The target is a nucleotidyltransferase family protein from an unclassified Oleiphilus; the sequence may be a single domain of it.

Target sequence: MPVRPTFKGQPFGLSPDYVQVIAGIVYAVPSVEKAVIFGSRVKGNFHKGSDVDIALYGDLDYSTVSHIQYQLNEETKIPLFFDVVAYSLLENDALKEHIDRVGQLVPGQNS

Starting antibody Fv, with heavy chain HC and light chain LC each numbered sequentially from its own first residue: VH: EVQLLESGGDLIQPGGSLRLSCAASGVDIGLHSMSWVRQAPGKGLEWVSIILKDGQLHYADSVKGRFTISRDNSKNTLYLQMHSLRAEDTAVYYCARDLGRRGMDVWGKGTTVTVSS VL: DIVMTQSPSFLSASVGDRVTITCRASQGVSRYLAWYQQKPGKAPKLLIQAASILESGVPSRFSGSGSGTEFTLTISSLQPEDFATYYCQQSRIYPLTFGQGTKVEIK

The two are predicted to dock like this:
């Protein structure tokens, strides 16, 4: 079971309500097979206002990723910024290696 | 502390080529989006190009087909390869860490490109 | 392309004055607007993220507001070190674009 950094007992420093909203948006897209959080929120070097970095897995195109990012940033009440990437579209091996090493599952459907 | 240092600016004739480098310290540029921004003498800022953390590239229309942004993660260095240089490319070129919708939070000190016959 | 237009292009003010600079986008950019300060011979410095969030280490006399197409940068009490050129920049749509700049001169 992967270790998750917490902040005040909350996974990724996020309230359960925020995590549920995130999961609802990313898993509403059928081509999203799974989503992981990476970056500072899983490394433990984050603060309350840190960005939320999300990698999506599945057969995705850039327009779908852009739409999911838009929903997270503009169509929720979550007062945070989201950076969303598709793992299969990454052209950056350093980022792939980082996500592989530290990525932690966004719990949701079938989890 | 995150620091960026540009180099490779020079005086060059129109039609020439030049490669700018941006050496980074205190940050792994492979995990961030990075931009080039230029400023012609006495003029405002003009965004030139970005390499996103996912590897996507974007260019200003004025440089498409002539400039190529890239990075070498093993050297922690960002590059701007410039070809077919024109007088209007004369500027100080800055590299910057780009946080996207939050703006560019770390800038280098700039390197000067002068395109003149 | 989204054209960013700043107003005024130049202003002259005294130490202690309240200064307001406006930035208008030709299309909506939501909250995706940054403000930068640039002093002669120096690189730009980020002041305001996302229209209204003050960058760490920036004095509280700076504030930003707006969303969509209309944005303001306010300096509540101008100090001698605020003599600089200020730029807005949208980050919603590529190509990224800056305003033409506002030069603030101390009387």
């Amino acid at each position: 079971m992967p270790v998750r950094p917490t902040f005040k007992g909350q996974p990724f420093g996020l309230s359960p309500d925020y995590v549920q909203v995130i999961a609802g948006i990313v898993y509403a897209v059928p081509s999203v097979e799974k989503a992981v959080i990476f970056g500072s929120r899983v490394k433990g070097n984050f603060h309350k206002g840190s960005d939320v970095d999300i990698a999506l897995y599945g057969d995705l195109d850039y327009s779908t990723v852009s739409h999911i990012q838009y929903q997270l940033n503009e169509e929720t009440k979550i007062p945070l910024f989201f950076d969303v990437v598709a793992y299969s579209l990454l052209e950056n091996d350093a980022l792939k290696e980082h996500i592989d090493r530290v990525g932690q599952l966004v719990p949701g459907q079938n989890s | 502390e995150v620091q960026l240092l540009e180099s490779g600016g020079d005086l060059i004739q129109p039609g020439g080529s030049l490669r700018l480098s941006c050496a980074a310290s205190g940050v792994d540029i492979g995990l961030h989006s990075m931009s080039w921004v230029r400023q012609a003498p006495g003029k405002g800022l003009e965004w030139v190009s970005i390499i996103l953390k996912d590897g996507q590239l974007h260019y200003a229309d004025s440089v498409k087909g002539r400039f190529t942004i890239s990075r070498d993660n093993s050297k922690n260095t960002l590059y701007l390869q410039m070809h077919s240089l024109r007088a209007e490319d004369t500027a100080v070129y800055y590299c910057a860490r780009d946080l996207g919708r939050r703006g560019m939070d770390v800038w280098g000190k700039g390197t000067t490109v002068t395109v003149s016959s | 392309d989204i054209v960013m237009t700043q107003s005024p292009s130049f202003l002259s003010a005294s130490v202690g004055d309240r200064v307001t600079i406006t930035c208008r986008a030709s299309q909506g950019v939501s909250r995706y607007l940054a403000w930068y300060q640039q002093k002669p011979g120096k690189a730009p410095k980020l002041l305001i993220q996302a229209a209204s969030i003050l960058e760490s280490g920036v004095p509280s006399r700076f504030s930003g507001s707006g969303s969509g197409t209309e944005f303001t940068l306010t300096i509540s009490s101008l100090q001698p070190e605020d003599f600089a050129t200020y730029y807005c920049q949208q980050s919603r749509i590529y190509p990224l674009t800056f305003g033409q700049g506002t030069k603030v001169e101390i009387k």

Every structure and every binding outcome described here is computed, and none has been measured.

The first design makes three replacements in the starting antibody, which serves as the template. HC Lys53Met and HC Asp54Glu are in CDR-H2, and LC Tyr32Glu is in CDR-L1. In the template, HC Lys53 forms salt bridges with target Asp53 and Asp83, packs against target Asp83 and Leu95, and makes a backbone hydrogen bond to target Asn92. HC Asp54 pairs backbone to backbone with target Glu91, and LC Tyr32 hydrogen-bonds to target Glu74. How does the trio fare?

Prediction: predicted affinity decreases by a large margin, and the template stays as it is. The model finds no dependable placement for the three new side chains. Methionine carries no charge to answer the two target aspartates, which probably contributes, but the trio cannot be divided into separate effects.

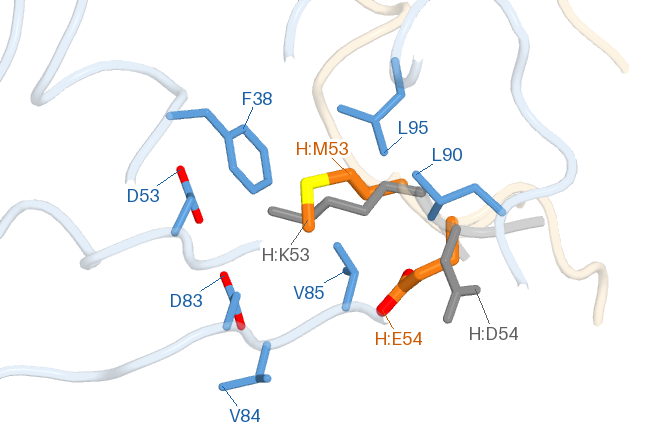
HC Lys53Met and HC Asp54Glu near target Asp53, Asp83 and Leu95, with the old side chains gray, the new ones orange and the target's residues blue. Here and below, any dashes link polar atoms that lie close in one sampled model; only those that persist from model to model count as bonds in the text.

Next comes a single replacement at the same CDR-H2 lysine, HC Lys53Glu. The template's lysine bridges target Asp53 and Asp83 and also lies against target Leu95. What happens when its charge is reversed?

Prediction: this is a far poorer predicted binder than the template, which is kept. No trustworthy pose emerges for HC Glu53. A likely reason is repulsion, since a negative side chain now faces two negative target residues.

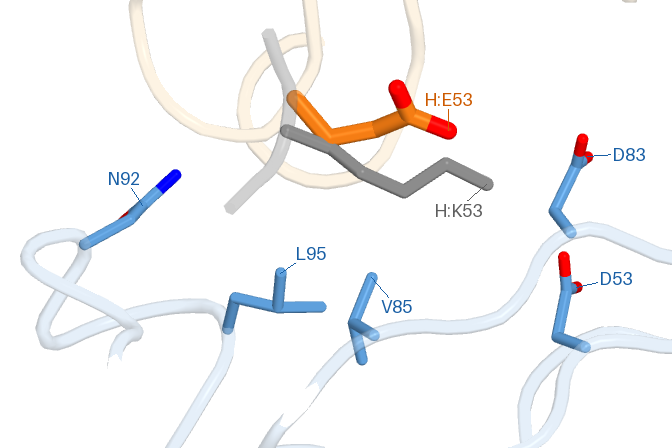
HC Lys53Glu beside target Asp53, Asp83, Asn92 and Leu95.

Suppose the lysine gives way to a large aromatic residue instead, HC Lys53Tyr. The template's salt bridges to target Asp53 and Asp83 are again at stake, along with the packing on target Leu95. Can size and aromaticity stand in for charge?

Prediction: the modelled interface deteriorates badly, so the template remains in place. HC Tyr53 has no reliably modelled contacts. Tyrosine is polar at its tip but brings no positive charge, which probably leaves the target's aspartates unanswered.

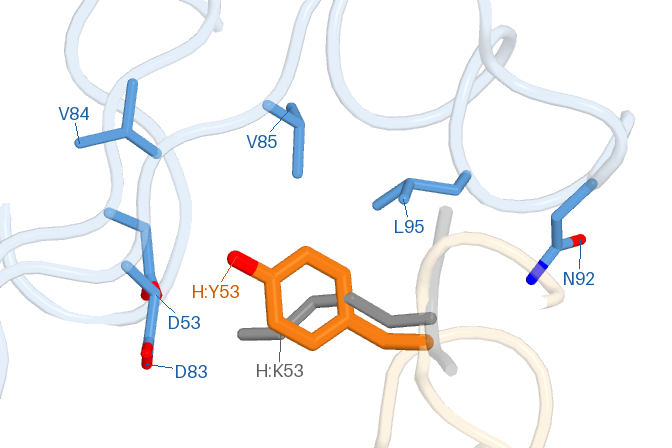
HC Lys53Tyr beside target Asp53, Asp83, Asn92 and Leu95.

Another design pairs HC Gln56Val in CDR-H2 with LC Ser30His in CDR-L1. In the template, HC Gln56 packs against target Tyr62, while LC Ser30 makes only slight contact with target Glu74. Does the pair help or hurt?

Prediction: predicted affinity decreases sharply, and the template is retained. Neither HC Val56 nor LC His30 can be placed with confidence. The contacts therefore do not explain the loss, nor do they show which replacement matters more.

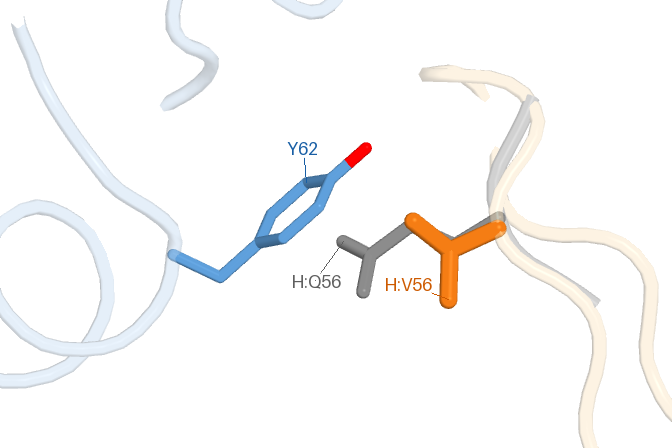
HC Gln56Val near target Tyr62.

Now the light chain alone changes, with LC Ile53Glu in CDR-L2. The template's isoleucine packs against target Phe81. What does a charged residue do there?

Prediction: the design is a poorer predicted binder, by a plain rather than a large margin, and the template does not change. LC Glu53 keeps no steady contact with the target. LC Tyr32 now packs on target Glu74 and Phe81, but this does not make up the difference. Glutamate is charged, so it is probably a poor match for a nonpolar aromatic ring.

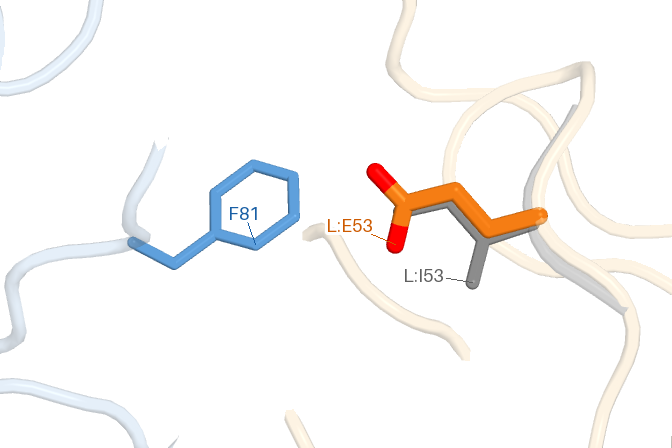
LC Ile53Glu near target Phe81.

Two heavy-chain loops change together in the next design: HC Gly30Ile in CDR-H1 and HC Arg102Tyr in CDR-H3. In the template, HC Gly30 makes a backbone hydrogen bond to target Asn92. HC Arg102 forms a salt bridge with target Asp51 and packs against target Phe81. Is the aromatic tyrosine an adequate substitute, and does the isoleucine fit?

Prediction: the modelled interface deteriorates plainly, and the template carries on. Neither new residue settles into a dependable pose. Tyrosine can still offer an aromatic surface but lacks the positive charge that suits target Asp51, a probable part of the loss. The share due to HC Ile30 is unknown.

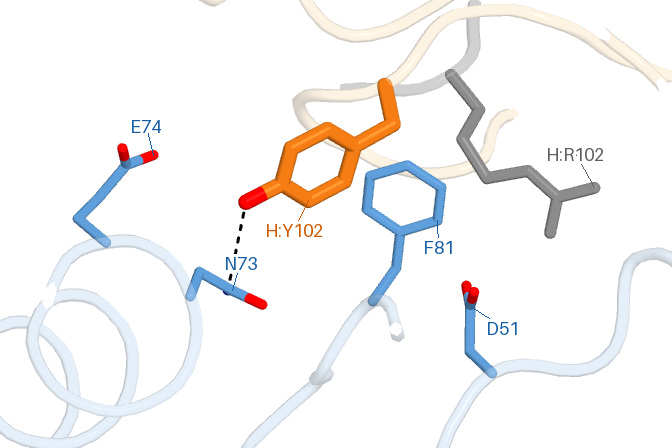
HC Arg102Tyr near target Asp51, Asn73, Glu74 and Phe81.

Back in CDR-H2, consider HC Lys53Pro. The template's lysine still holds its salt bridges to target Asp53 and Asp83 and its backbone hydrogen bond to target Asn92. What does a rigid, uncharged residue do in its place?

Prediction: predicted affinity falls a long way, and the template is unchanged. HC Pro53 gets no reliable placement. As with the other replacements at this position, the missing positive charge is the likeliest cause.

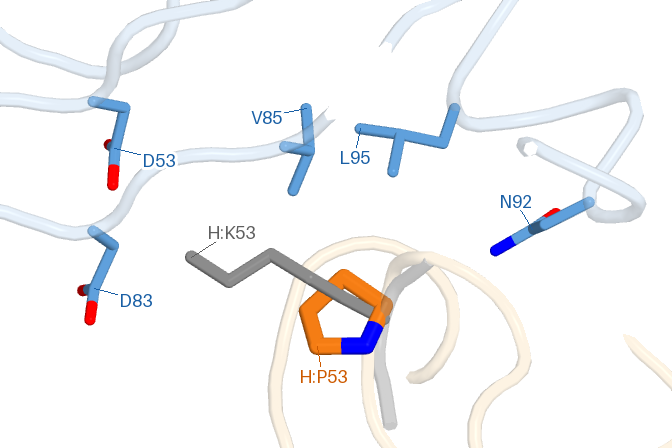
HC Lys53Pro beside target Asp53, Asp83, Asn92 and Leu95.

Two positions along the same loop, HC Gly55Tyr replaces the smallest residue with one of the largest. The template's glycine only grazes target Glu91 and Asn92. Is there room to gain contact here?

Prediction: it is a much poorer predicted binder, so the template holds. HC Tyr55 is not confidently placed against the target. Its bulk is probably hard to accommodate where glycine has no side chain at all.

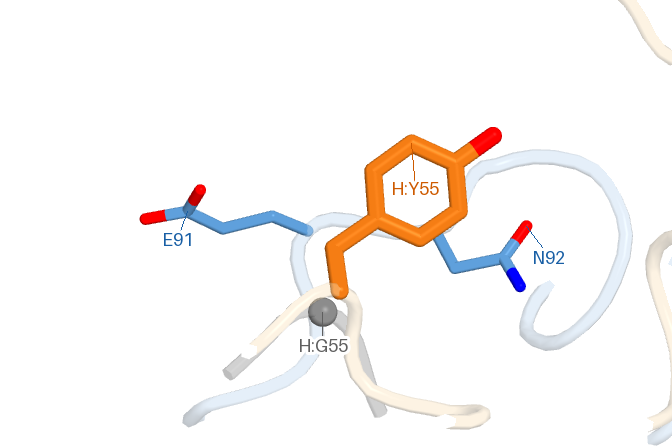
HC Gly55Tyr near target Glu91 and Asn92.

One more residue is tested at the CDR-H2 lysine: HC Lys53Thr. Threonine is small and polar, whereas the template's lysine is long and charged and reaches target Asp53, Asp83 and Leu95. Is polarity enough?

Prediction: the modelled interface deteriorates greatly, and the template stands. No firm contacts can be assigned to HC Thr53. Being polar probably does not compensate for losing both the length and the positive charge of lysine.

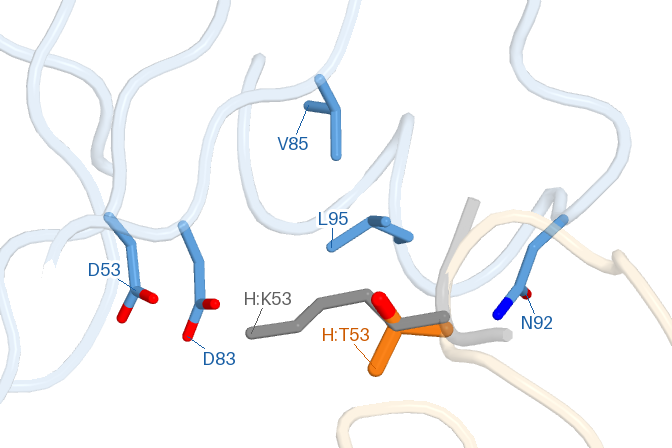
HC Lys53Thr beside target Asp53, Asp83, Asn92 and Leu95.

Attention shifts to CDR-H3 with HC Arg101Ser. The template's arginine packs against target Asn73 and Phe81, and its side chain hydrogen-bonds to the backbone of target Phe82. What follows when this long side chain is cut short?

Prediction: predicted affinity increases by a plain margin, and this design becomes the new template. HC Ser101 keeps only packing on target Phe81. Fewer contacts accompany a better result, so the listed contacts do not explain the gain.

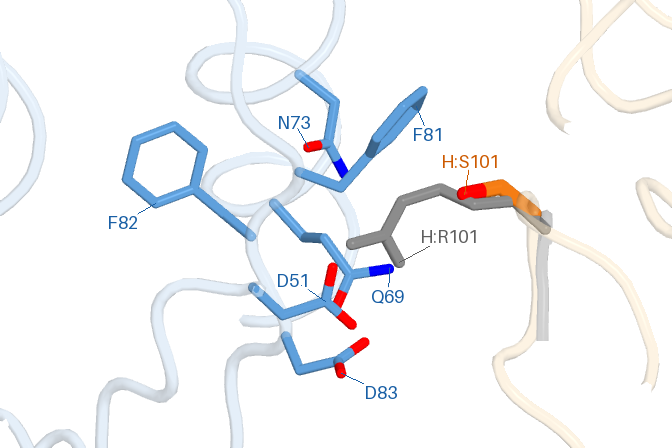
HC Arg101Ser near target Asn73, Phe81 and Phe82.

On the new template, HC Gln56Arg places a positive charge in CDR-H2. The glutamine it replaces packs against target Tyr62. Does arginine make a better neighbour for that ring?

Prediction: the design is a far poorer predicted binder, and the template is kept. HC Arg56 has no pose worth trusting, so the contacts offer no explanation for the drop.

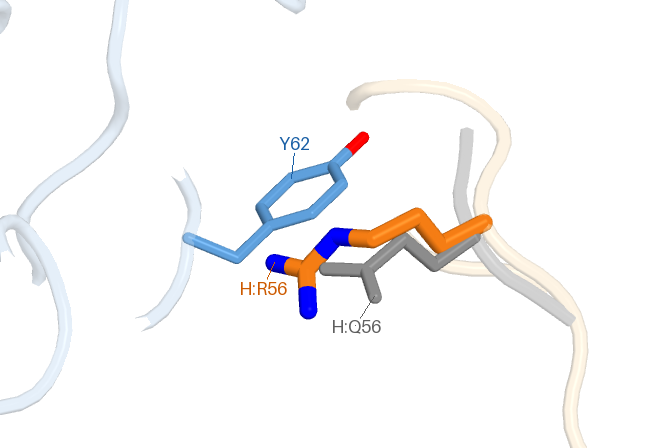
HC Gln56Arg near target Tyr62, with the variant laid onto the earlier design's pose.

Two CDR-H1 replacements arrive together: HC Gly30Ala and HC Ser33His. In the template, HC Gly30 makes its backbone hydrogen bond to target Asn92, while HC Ser33 has no steady contact with the target. What does the pair change?

Prediction: the modelled interface improves by a large margin, and the design becomes the template. HC Ala30 preserves the backbone hydrogen bond to target Asn92. HC His33 gains a hydrogen bond to target Asp83, and HC Asp54 now packs on target Val85. A polar histidine beside an acidic residue is a likely source of the gain, though the two replacements are not tested apart.

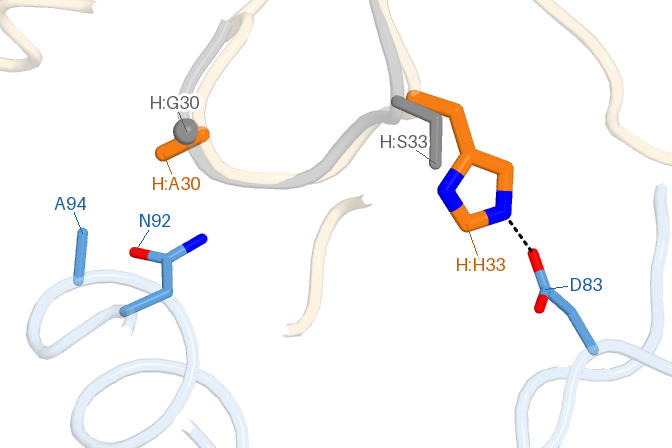
HC Gly30Ala and HC Ser33His near target Asp83, Asn92 and Ala94.

The following design combines HC Gly55Asn in CDR-H2 with HC Ser101Asp in CDR-H3. The template's glycine lightly touches target Glu91, and its serine lightly touches target Phe81. Do two larger polar residues strengthen these weak spots?

Prediction: predicted affinity decreases heavily, leaving the template untouched. Yet HC Asn55 gains a side-chain hydrogen bond to the backbone of target Glu91 and packs on target Glu91 and Asn92. HC Asp101 merely skims target Gln69 and Asn73, and HC Asp54 loses its packing on target Val85. These changes do not account for so large a fall, and the two replacements remain unseparated.

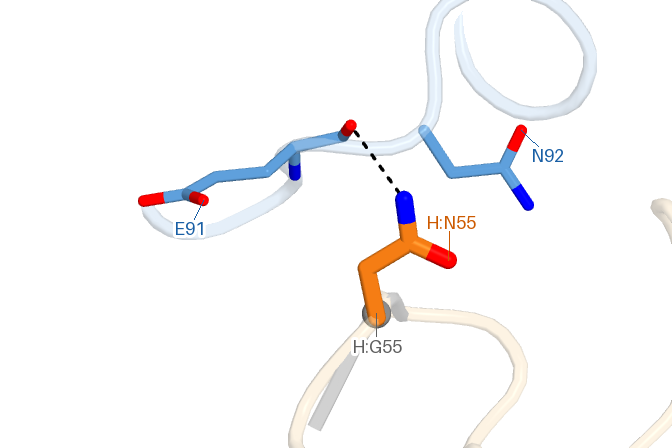
HC Gly55Asn near target Glu91 and Asn92.

Here HC Gln56Tyr in CDR-H2 joins HC Arg102Val in CDR-H3. The template packs HC Gln56 against target Tyr62, while HC Arg102 bridges target Asp51 and packs on target Phe81. Where does the antibody settle with both changed?

Prediction: this is a much poorer predicted binder, and the template persists. The antibody adopts a different pose, with HC Tyr56 against target Ala23, Gly24, Tyr27 and Gly108, and HC Val102 without steady contact. Valine cannot replace arginine's charge opposite target Asp51, which probably matters, but the effects of the two replacements are mixed.

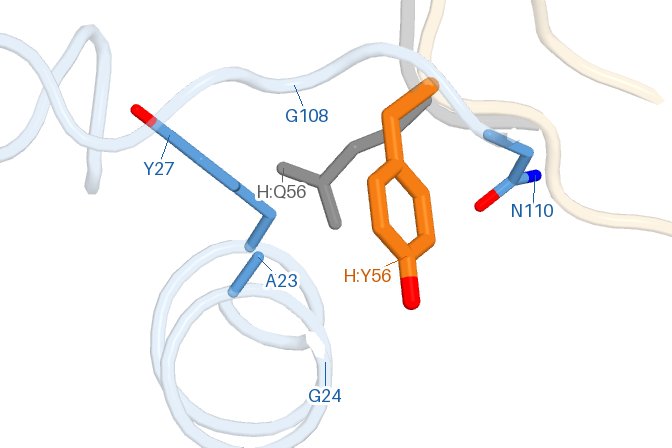
HC Gln56Tyr near target Ala23, Gly24, Tyr27 and Gly108, with the old binder laid onto the new pose.

HC Leu31Phe in CDR-H1 is now combined with LC Ala51Gly in CDR-L2. The template's leucine packs on target Leu95 and His98, while LC Ala51 touches nothing steadily. Does an aromatic residue improve the packing?

Prediction: predicted affinity stays about the same, so the template is not replaced. HC Phe31 packs on the same two target residues, and LC Gly51 remains without steady contact. One nonpolar side chain probably serves about as well as the other here, although two small opposing effects could also cancel.

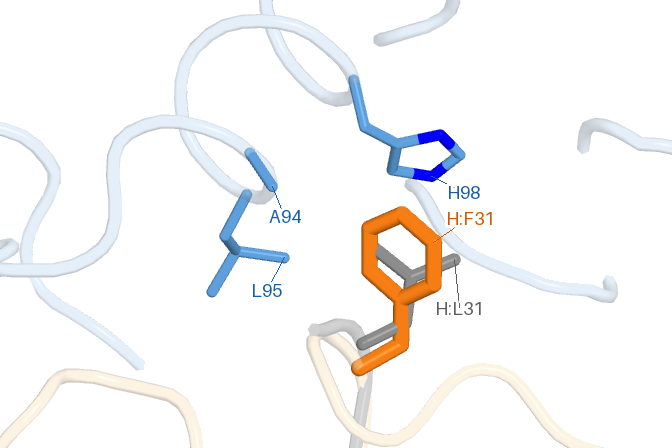
HC Leu31Phe near target Ala94, Leu95 and His98.

Three replacements come next: HC Gln56Arg in CDR-H2, HC Gly100Ile in CDR-H3 and LC Ser30Leu in CDR-L1. In the template, HC Gln56 packs on target Tyr62, HC Gly100 has no steady contact, and LC Ser30 hydrogen-bonds to target Glu74. What is their combined effect?

Prediction: the design is a better predicted binder by a plain margin and becomes the template. HC Arg56 packs on target Tyr62, and HC Ile100 still has no steady contact. LC Leu30 gives up the hydrogen bond to target Glu74 and packs on target Tyr70 instead, while HC Asp54 loses target Val85. Nonpolar leucine probably suits the aromatic ring, but the credit belongs to the trio as a whole.

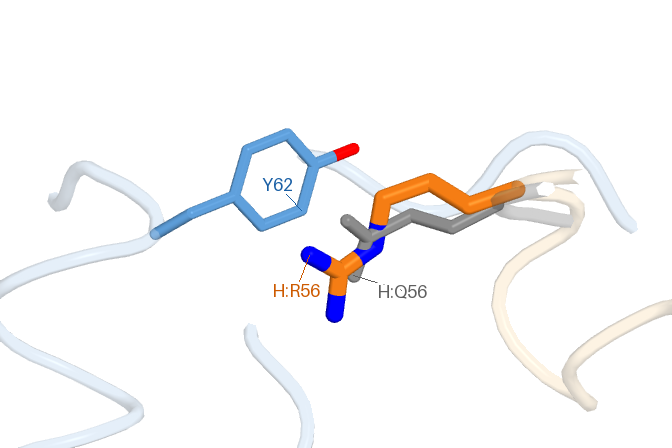
HC Gln56Arg near target Tyr62.

Another trio follows: HC Leu31Ile in CDR-H1, HC Asp54Asn in CDR-H2 and LC Tyr32Asp in CDR-L1. The template's HC Leu31 packs on target Leu95 and His98, HC Asp54 pairs backbone to backbone with target Glu91, and LC Tyr32 both hydrogen-bonds to and packs on target Glu74. Can such modest-looking changes be absorbed?

Prediction: the modelled interface deteriorates severely, and the template remains. The pose shifts, leaving HC Ile31 and LC Asp32 without steady contacts, while HC Asn54 uses its side chain to hydrogen-bond to the backbone of target Glu33. Placing a negative LC Asp32 near target Glu74 is probably unfavorable, but no single replacement can be blamed.

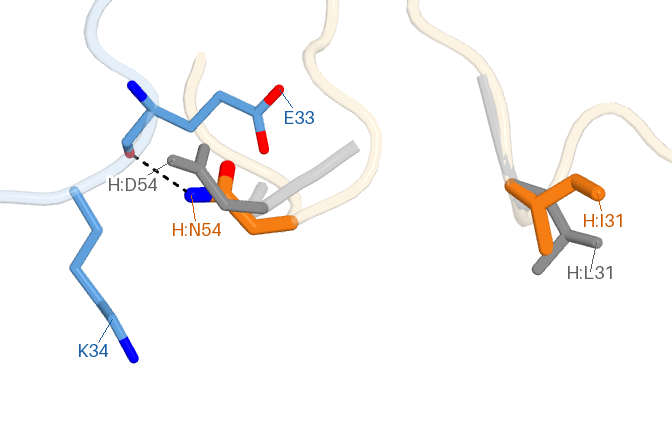
HC Asp54Asn and HC Leu31Ile near target Glu33 and Lys34, with the old binder laid onto the new pose.

LC Arg92Gly, in CDR-L3, is made on its own. The template's arginine has no steady contact with the target. Does removing its side chain matter?

Prediction: predicted affinity drops by a large margin, and the template is unchanged. LC Gly92 also lacks steady target contact, so direct contacts do not explain the loss.

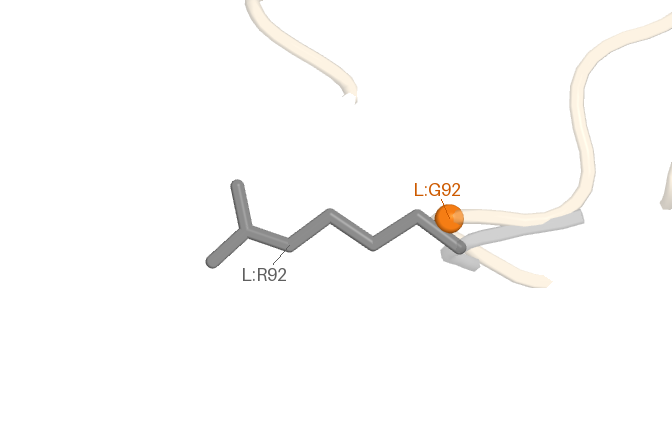
LC Arg92Gly, with no target residue close enough to be drawn.

The overall best is the design carrying HC Gly30Ala, Ser33His, Gln56Arg, Gly100Ile and Arg101Ser with LC Ser30Leu, and it is a far better predicted binder than the starting antibody: VH: EVQLLESGGDLIQPGGSLRLSCAASGVDIALHHMSWVRQAPGKGLEWVSIILKDGRLHYADSVKGRFTISRDNSKNTLYLQMHSLRAEDTAVYYCARDLISRGMDVWGKGTTVTVSS VL: DIVMTQSPSFLSASVGDRVTITCRASQGVLRYLAWYQQKPGKAPKLLIQAASILESGVPSRFSGSGSGTEFTLTISSLQPEDFATYYCQQSRIYPLTFGQGTKVEIK

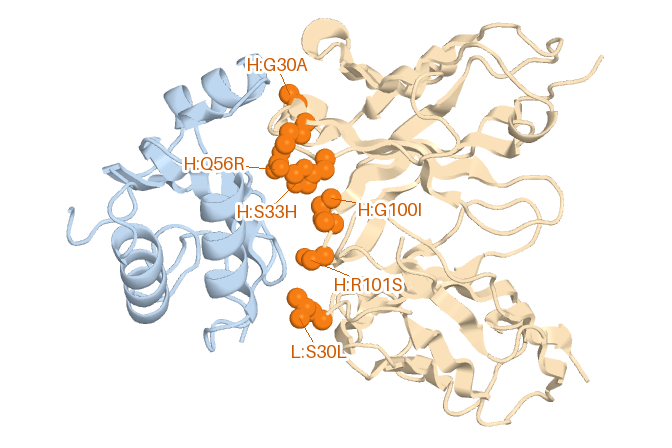
The whole final complex, with the target pale blue, the binder pale orange and the side chains that differ from the start shown as orange spheres.

What does this target want from a binder? The predictions most clearly favor a positive charge opposite its acidic residues. HC Lys53, facing target Asp53 and Asp83, is the firmest case: glutamate, tyrosine, proline and threonine each fail alone, and methionine fails within a trio. HC Arg102 appears to play a similar role at target Asp51, though both of its replacements come with other changes. HC His33 offers target Asp83 a polar partner and belongs to a strongly favored pair.

Around target Phe81, the predictions favor a nonpolar residue at LC Ile53 over glutamate, and the short HC Ser101 over arginine. HC Leu31 suits target Leu95 and His98, and phenylalanine seems tolerated there. LC Leu30 against target Tyr70 is promising but untested alone.

The predictions advise against a bulky tyrosine at HC Gly55, and they give no support to asparagine there, although that design also changes HC Ser101. Acidic residues at LC Tyr32, near target Glu74, appear only in failing trios. HC Arg56 depends on context, losing alone on an earlier template and winning later in company. LC Arg92 is best left in place even though it touches nothing steadily, a reminder that contacts alone do not tell the whole story.